The target is an FHA domain-containing protein from Thermogemmatispora sp.

Target sequence: MHEQSTLIEAPAITEKAPSRQVPAQLVHLTTGEIFPLSRPEMIIGRRDPIRNLYPDISLADKMVGRRHACIRNRQGTFTIEDLHSRNRTRLNGNFLPPGQERSLKHGDILRFGNIEMRFELINGHQPSAQKKE

Starting nanobody, numbered sequentially rather than by an antibody scheme: QVQLVESGGGLVQAGGSLRLSCAASESISSDYRIGWFRQAPGPEREFVATIIIANGKTYYRNSVKGRFTISRDNAKNTVYLQMNNMKPEDTAVYYCAAVSILGSTGPGNMDYWGQGTQVTVSS

Backbone model:
């Protein structure tokens, strides 16, 4: 970013002002789809258009509840909570107690029903992009 | 405004290789992902691969890992998809697409799409 004194133009930006990096994301381990964790609270679940339910991260799987889990960003520390889902949430193979937050670390594997996703921090703490693909 | 133009599609024998290019008409912000989707006959475009322009980090659909490689040349505003050991199931129209890093890589979230290029893998 340059000196303020010369660049005072209105940011008539139909495009978003860029500048902001997403601090973390989920990566769907089968499809490769990426879900940025761009808001302080992100609901993970199965979309249900009939009930007008649209979670922040929609997973297309019958074993995923409509409001299955929540990831929160607490000033750069991310947590996961199972929202009393029928098929529960696993963190690195272990079932989470429903309604209890657990901290997430880069590389953690989350399982929502039959869907596995990897939690990743983006800001330069990544050792490498992809190992084997 | 921004236009993405794919090239490099065509016919290839199973086991062969093909390289797709996606040229952007102007520089795309570094906080974007550029990548590839494909659509075989049927309703769904499926994610194939993406690269974050700022840091070069790459992500792949599991079924193409080890066979496909996405790369970038930021000076040329171009992203490449090298497709090796191709299989008949890779037959599809391949689309270049771009989205802000704030968006998911689902097909409904893309900010820009290319026109598509046909890739056909004969057995």
């Amino acid at each position: 970013m340059h000196e303020q004194s010369t660049l005072i133009e209105a940011p008539a930006i139909t495009e978003k002002a860029p500048s902001r990096q997403v601090p973390a994301q989920l990566v769907h381990l089968t499809t490769g789809e990426i879900f940025p964790l761009s808001r302080p609270e992100m609901i993970i679940g199965r979309r249900d258009p009939i009930r007008n339910l649209y979670p922040d991260i929609s997973l297309a799987d019958k074993m995923v509840g409509r409001r299955h889990a929540c990831i929160r960003n607490r000033q750069g520390t991310f947590t996961i909570e199972d929202l009393h889902s029928r098929n529960r949430t696993r963190l690195n193979g272990n079932f989470l107690p429903p309604g209890q937050e657990r901290s997430l670390k880069h590389g953690d594997i989350l399982r929502f029903g039959n869907i596995e996703m990897r939690f990743e921090l983006i800001n330069g703490h990544q050792p490498s992009a992809q190992k084997k693909e | 405004q921004v236009q993405l133009v794919e090239s490099g599609g065509g016919l290839v024998q199973a086991g062969g290789s093909l390289r797709l290019s996606c040229a952007a008409s102007e520089s795309i912000s570094s906080d974007y992902r550029i990548g590839w989707f494909r659509q075989a006959p049927g309703p769904e475009r499926e994610f194939v691969a993406t690269i974050i322009i700022a840091n070069g980090k790459t992500y792949y659909r599991n079924s193409v890992k080890g066979r496909f490689t996405i790369s970038r040349d930021n000076a040329k505003n171009t992203v490449y998809l090298q497709m090796n050991n191709m299989k008949p199931e890779d037959t599809a129209v391949y689309y270049c697409a771009a989205v802000s890093i704030l968006g998911s890589t689902g097909p409904g979230n893309m900010d820009y799409w290319g026109q598509g290029t046909q890739v056909t893998v004969s057995s």

Every structure and every effect on binding described here is a computer prediction, not a measurement.

Problem: How does the starting nanobody, the initial baseline, respond to Y59F in CDR2 with G106Y in CDR3?

Solution: The pair is predicted to diminish binding sharply, leaving no reliable placement on the target. In the baseline, Tyr59 hydrogen-bonds to target Gln25 and Glu120 and rests against Val27 and Ile34, while Gly106's backbone bonds to target Glu33. Phenylalanine lacks tyrosine's hydroxyl, but the new bulk at 106 could also be responsible.

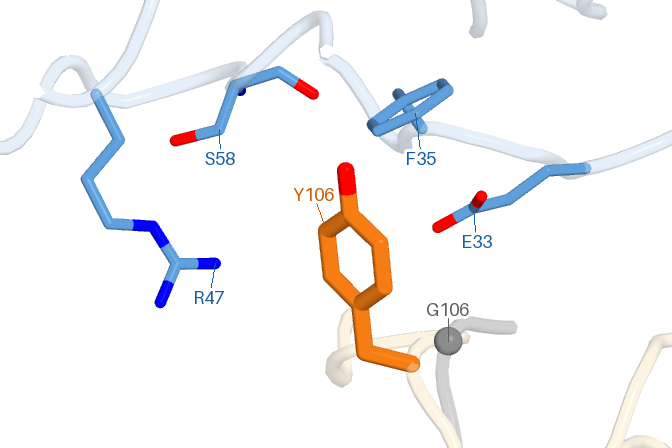
G106Y, overlaid on the earlier pose near target Glu33 and Phe35, with the old side chain gray, the new orange and target residues blue. Throughout, dashed lines are the polar contacts of just the one model drawn; a bond that most other predictions lack is treated as absent in the text.

Problem: What about K57Y in CDR2 with T105I in CDR3?

Solution: This is a large predicted loss, with no dependable pose. Lys57 only grazes target Glu120, whereas Thr105 bonds to the backbone of target Ile34 through both its main chain and its side chain. Isoleucine has no hydroxyl to offer, a plausible though unisolated cause.

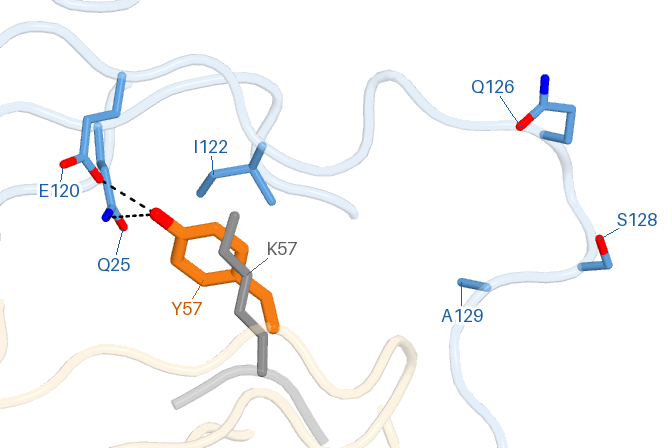
K57Y beside target Gln25, Glu120 and Ile122.

Problem: Does the binder gain from S29V and D31Y in CDR1, plus Y59N?

Solution: It is predicted to bind far worse and cannot be placed confidently. Baseline Ser29 brushes target Pro18, and Asp31 lies against it. Losing the well-connected Tyr59 ring seems the likelier problem, but the changes cannot be separated.

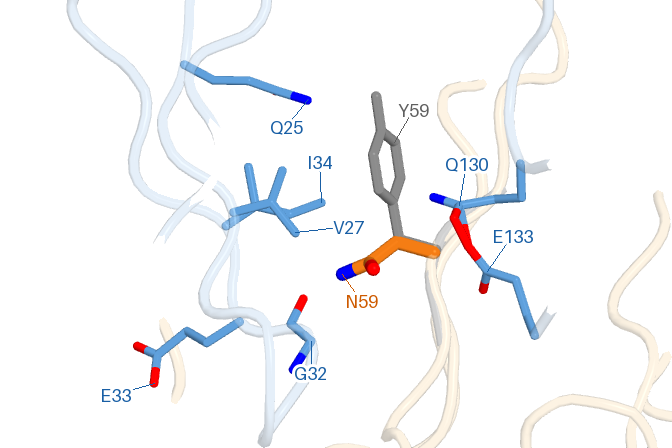
Y59N, overlaid on the earlier pose near target Gln25, Val27 and Ile34.

Problem: How does R33K in CDR1 fare with Y59F and, in CDR3, L102T?

Solution: The candidate comes out far behind in the prediction, its position uncertain. Baseline Arg33 hydrogen-bonds to target Gln25 and leans on Ile34, and Leu102 meets target Val22. Altering both Arg33 and Tyr59 may leave Gln25 without a partner.

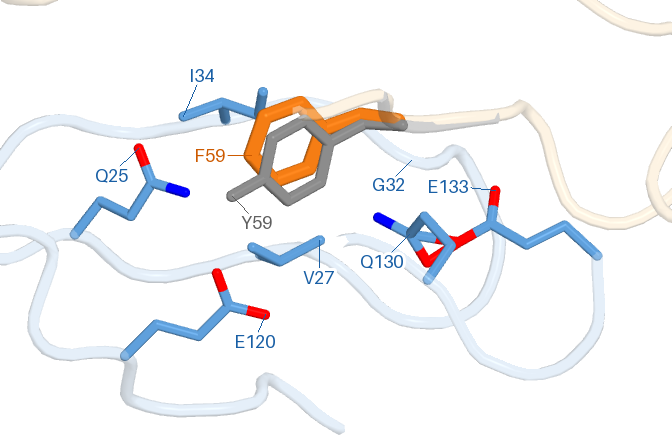
Y59F, overlaid on the earlier pose near target Gln25, Ile34 and Glu120.

Problem: What does S104T in CDR3 do alone?

Solution: It is predicted to be harmless, with no real gain, so the baseline stands. Serine sits against target Phe35; threonine also reaches Pro36 as the binder moves. There appears to be room for an extra methyl group.

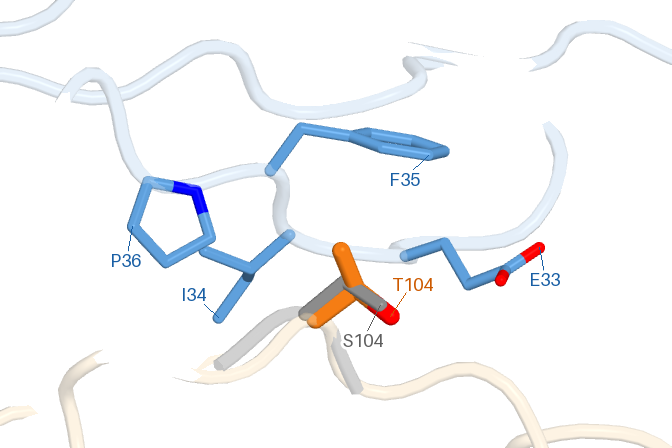
S104T beside target Phe35 and Pro36.

Problem: What follows from combining R33V and Y59N?

Solution: A large predicted loss follows, and no trustworthy pose emerges. Valine cannot make arginine's hydrogen bond to target Gln25, and asparagine is probably too short to span Gln25 and Glu120 as tyrosine does.

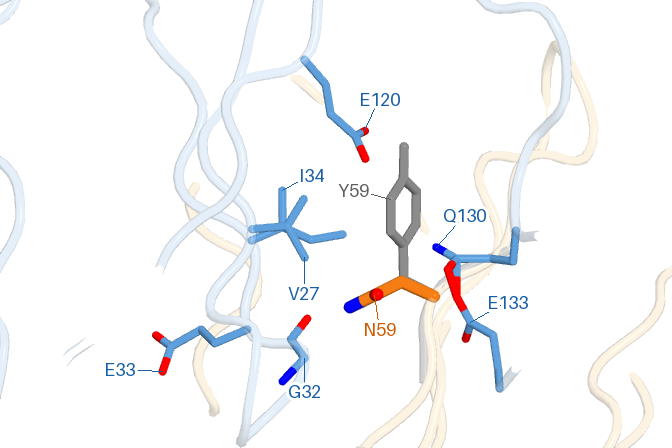
Y59N, overlaid on the earlier pose near target Val27, Ile34 and Glu120.

Problem: How does I101P in CDR3 affect the design?

Solution: It is predicted to boost binding and becomes the baseline. The residue trades target Val22 for Arg20, and the binder resettles, bringing framework Phe47 against target Glu33. Meanwhile, binder Arg33 loses touch with Ile34, Leu102 leaves Val22, and Gly106 gives up its bond to Glu33. These contacts do not explain the gain; proline may favor a useful loop shape.

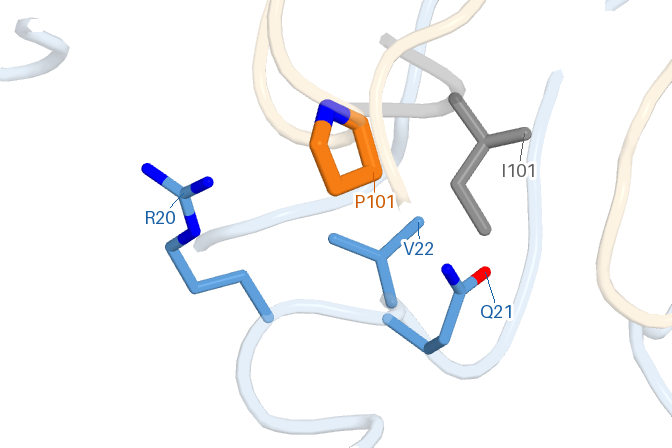
I101P beside target Arg20, Gln21 and Val22.

Problem: With Pro101 in place, what do S30D in CDR1, N55H in CDR2 and S104D do?

Solution: Together they are predicted to be very harmful, with no convincing placement. Baseline Ser30 has no consistent partner, Asn55 skims target Asn123, and Ser104 lies against target Phe35. A charge beside that ring may be unwelcome, though any of the changes could contribute.

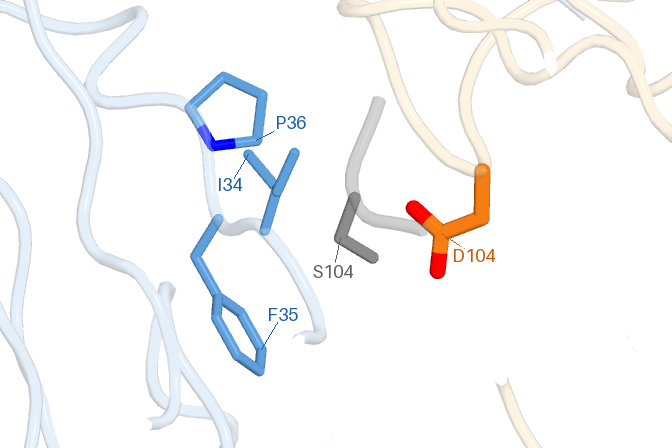
S104D, overlaid on the earlier pose near target Ile34, Phe35 and Pro36.

Problem: How about I28F and R33Y in CDR1, together with S104N?

Solution: This candidate is predicted to bind much worse, and its pose is unresolved. Ile28 has no lasting target contact, but the other changes disturb Arg33's bond to target Gln25 and Ser104's fit against Phe35. Either might matter.

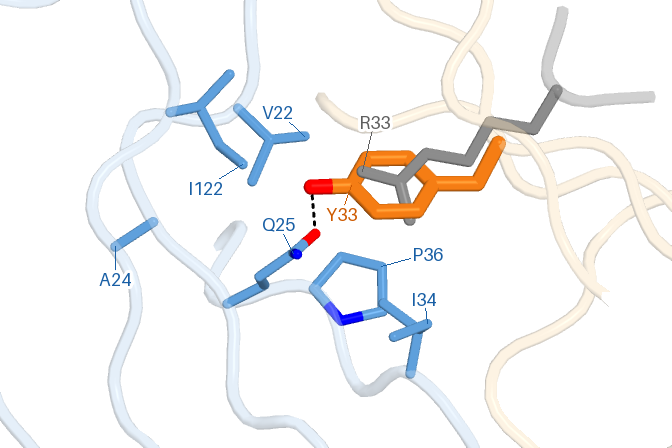
R33Y beside target Gln25, Ile34 and Pro36.

Problem: What happens with I52L in CDR2 plus G103K and G106R in CDR3?

Solution: The candidate comes out ahead in the prediction, and all three changes enter the baseline. Where glycine hardly reached target Glu33, Arg106 lies along Glu33 and Phe35 and hydrogen-bonds to the Ser58 backbone. Binder Arg33 also regains target Ile34 in the adjusted pose. Position 52 still has no regular contact, and 103 still only brushes target Pro36. Arginine's reach and positive charge seem well suited here, although its effect is not isolated.

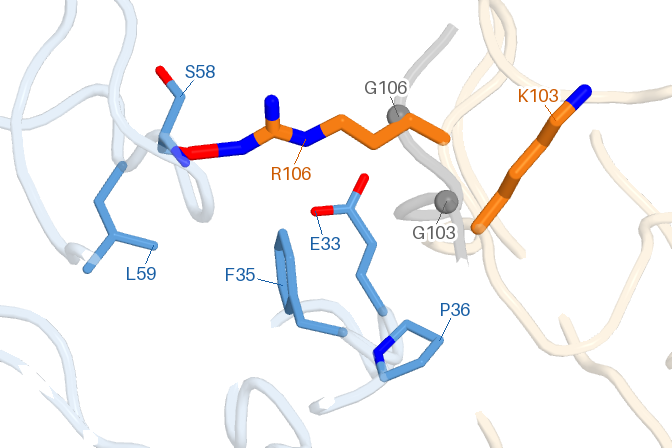
G106R and G103K beside target Glu33, Phe35, Pro36 and Ser58.

Problem: What is the effect of L102G with S104I, both in CDR3?

Solution: Binding is predicted to diminish greatly, and no reliable pose remains. Glycine removes the side chain that now rests on target Arg20 and may loosen the loop. Isoleucine may also crowd target Phe35 more than serine or threonine does.

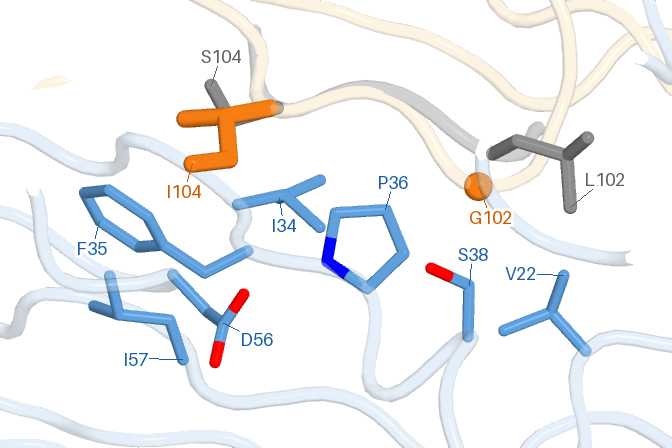
S104I and L102G, overlaid on the earlier pose near target Val22, Phe35 and Pro36.

Problem: How does R33I fare alongside T50S and Y59Q in CDR2?

Solution: It comes out far behind in the prediction. In the altered pose, Ile33 loses arginine's contacts, and Gln59 still touches target Val27 and Ile34 but no longer bonds to Gln25 or Glu120. Position 50 remains marginal to Ile34. Nonpolar contact alone seems insufficient on this patch.

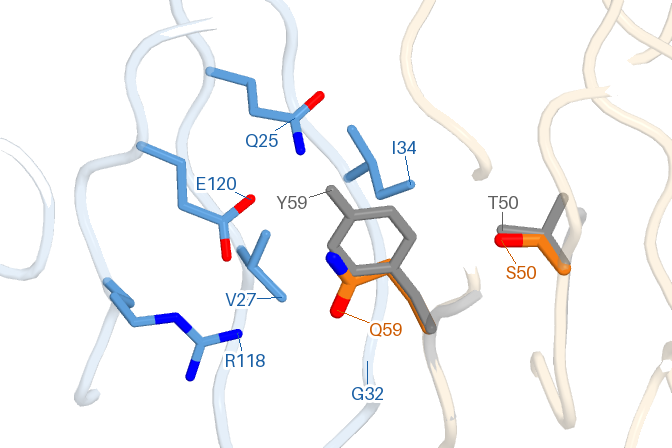
Y59Q and T50S near target Gln25, Val27, Ile34 and Glu120, with the old binder overlaid on the new pose.

Problem: What does Y59D do by itself?

Solution: It is predicted to be very harmful. Aspartate keeps a bond to target Gln25 and contact with Ile34, but loses Val27 and puts negative charge near Glu120. As the binder moves, its Lys57 forms a salt bridge with Glu120 and meets Ile122, and its Asp31 meets Ser19. However, binder Arg33, Phe47 and Arg61 lose contact with target Ile34, Glu33 and Thr31, respectively. This single change shows that position 59 matters, probably through both tyrosine's ring and its hydroxyl.

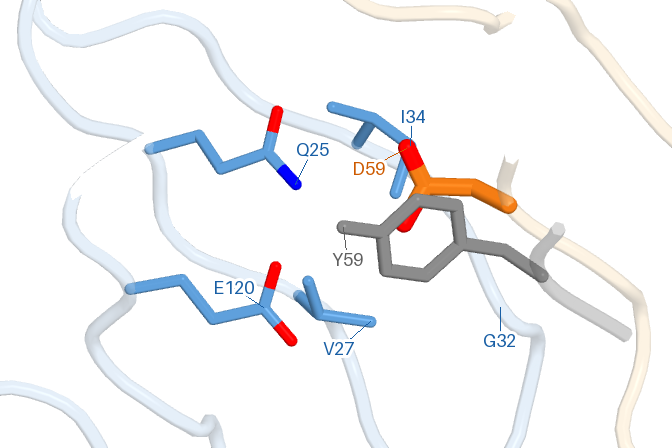
Y59D beside target Gln25, Val27, Ile34 and Glu120.

Problem: How does the design respond to D31H in CDR1?

Solution: It is predicted to bind worse. Aspartate grazes target Ser19 and Arg20, while histidine, in a displaced pose, grazes Gln21. Such faint contacts explain little, though a weak attraction to Arg20 may be lost.

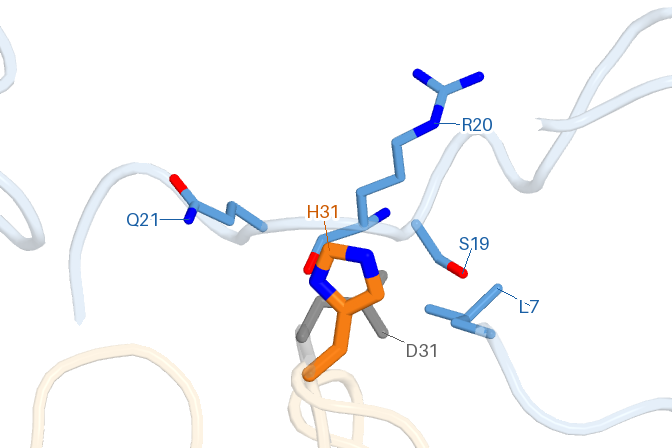
D31H beside target Ser19, Arg20 and Gln21.

Problem: What comes of P101F with G108R, both in CDR3?

Solution: The pair is a predicted gain and becomes the baseline. Proline only skirts target Arg20, Val22 and Pro36, whereas phenylalanine settles against Ile122 as the binder repositions. Position 108 has no persistent contact before or after. The new hydrophobic contact could help, but so could an indirect effect of Arg108.

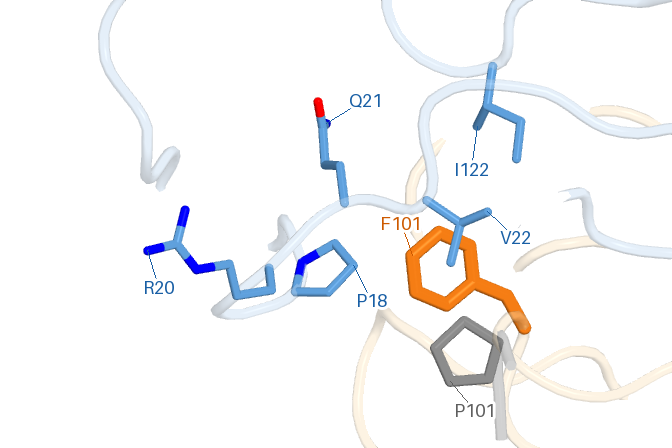
P101F beside target Arg20, Val22 and Ile122.

Problem: What about R33K together with N55P?

Solution: They are predicted to diminish binding. Lysine keeps the positive charge but loses the bond to target Gln25 and merely brushes Ile34 and Pro36. The binder moves, and its Phe101 leaves target Ile122. Arginine's longer, forked side chain may be needed, though Pro55, without a regular contact itself, could distort CDR2.

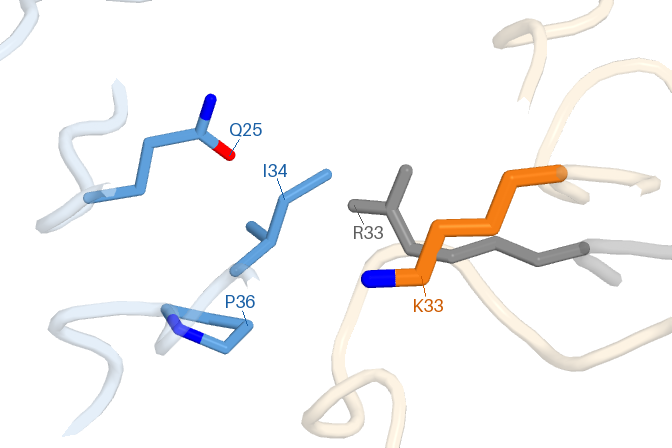
R33K beside target Gln25, Ile34 and Pro36.

Problem: What does S104D do on its own?

Solution: It is predicted to be harmful. Aspartate still lies against target Phe35, but the binder moves and its Arg106 loses the bond to the target Ser58 backbone. Since threonine was tolerated earlier, this site seems to prefer a small, uncharged residue.

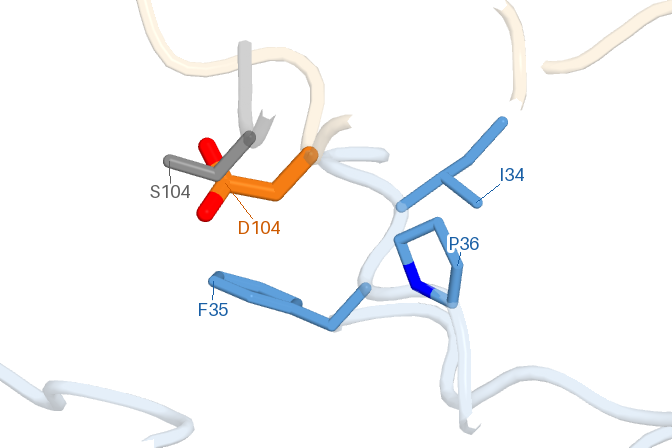
S104D beside target Ile34, Phe35 and Pro36.

Problem: How does F101V compare with the baseline?

Solution: It comes out about level in the prediction, so Phe101 stays. In a somewhat different pose, valine gives up target Ile122 and only skims Arg20, Val22 and Pro36. The ring's contact therefore appears dispensable, which cautions against crediting it for the earlier gain.

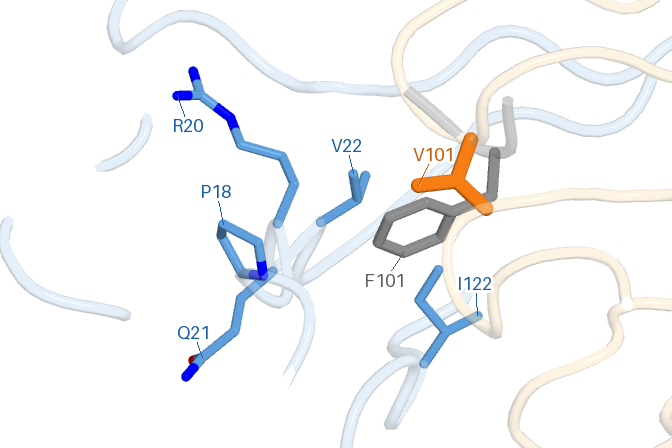
F101V beside target Arg20, Val22 and Ile122.

The best design carries I52L, I101F, G103K, G106R and G108R. It is predicted to bind far better than the start, with a confidently modelled interface.

Final sequence: QVQLVESGGGLVQAGGSLRLSCAASESISSDYRIGWFRQAPGPEREFVATILIANGKTYYRNSVKGRFTISRDNAKNTVYLQMNNMKPEDTAVYYCAAVSFLKSTRPRNMDYWGQGTQVTVSS

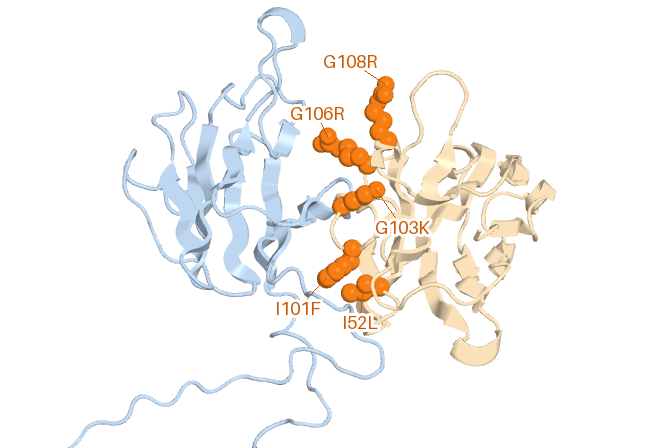
The final complex, with the target pale blue, the binder pale orange and side chains that differ from the start as orange spheres.

On this target, the predictions favor a binder that covers the strands around Gln25 and Ile34. Binder position 59 is best served by tyrosine, which combines contact with target Val27 and Ile34 with hydrogen bonds to Gln25 and Glu120. Arginine at binder position 33 also engages Gln25 and Ile34; every candidate replacing it falls behind, though always with other changes present.

In CDR3, the predictions favor keeping Thr105 bonded to the target Ile34 backbone, with a small, neutral serine or threonine at 104 against Phe35. A long, positive side chain appears to suit 106, where the final design's arginine forms a salt bridge with target Glu33, lies against Phe35 and bonds to the Ser58 backbone. Position 101 accepts phenylalanine or valine. Framework Phe47, Arg61 and Asn62 meet target Gly32, Thr31 and Thr30, respectively, but their importance is untested.

The changes to avoid are aspartate at binder positions 59 or 104, histidine in place of Asp31 and, more tentatively, anything that strips away the hydrogen bonds of Arg33, Tyr59 or Thr105.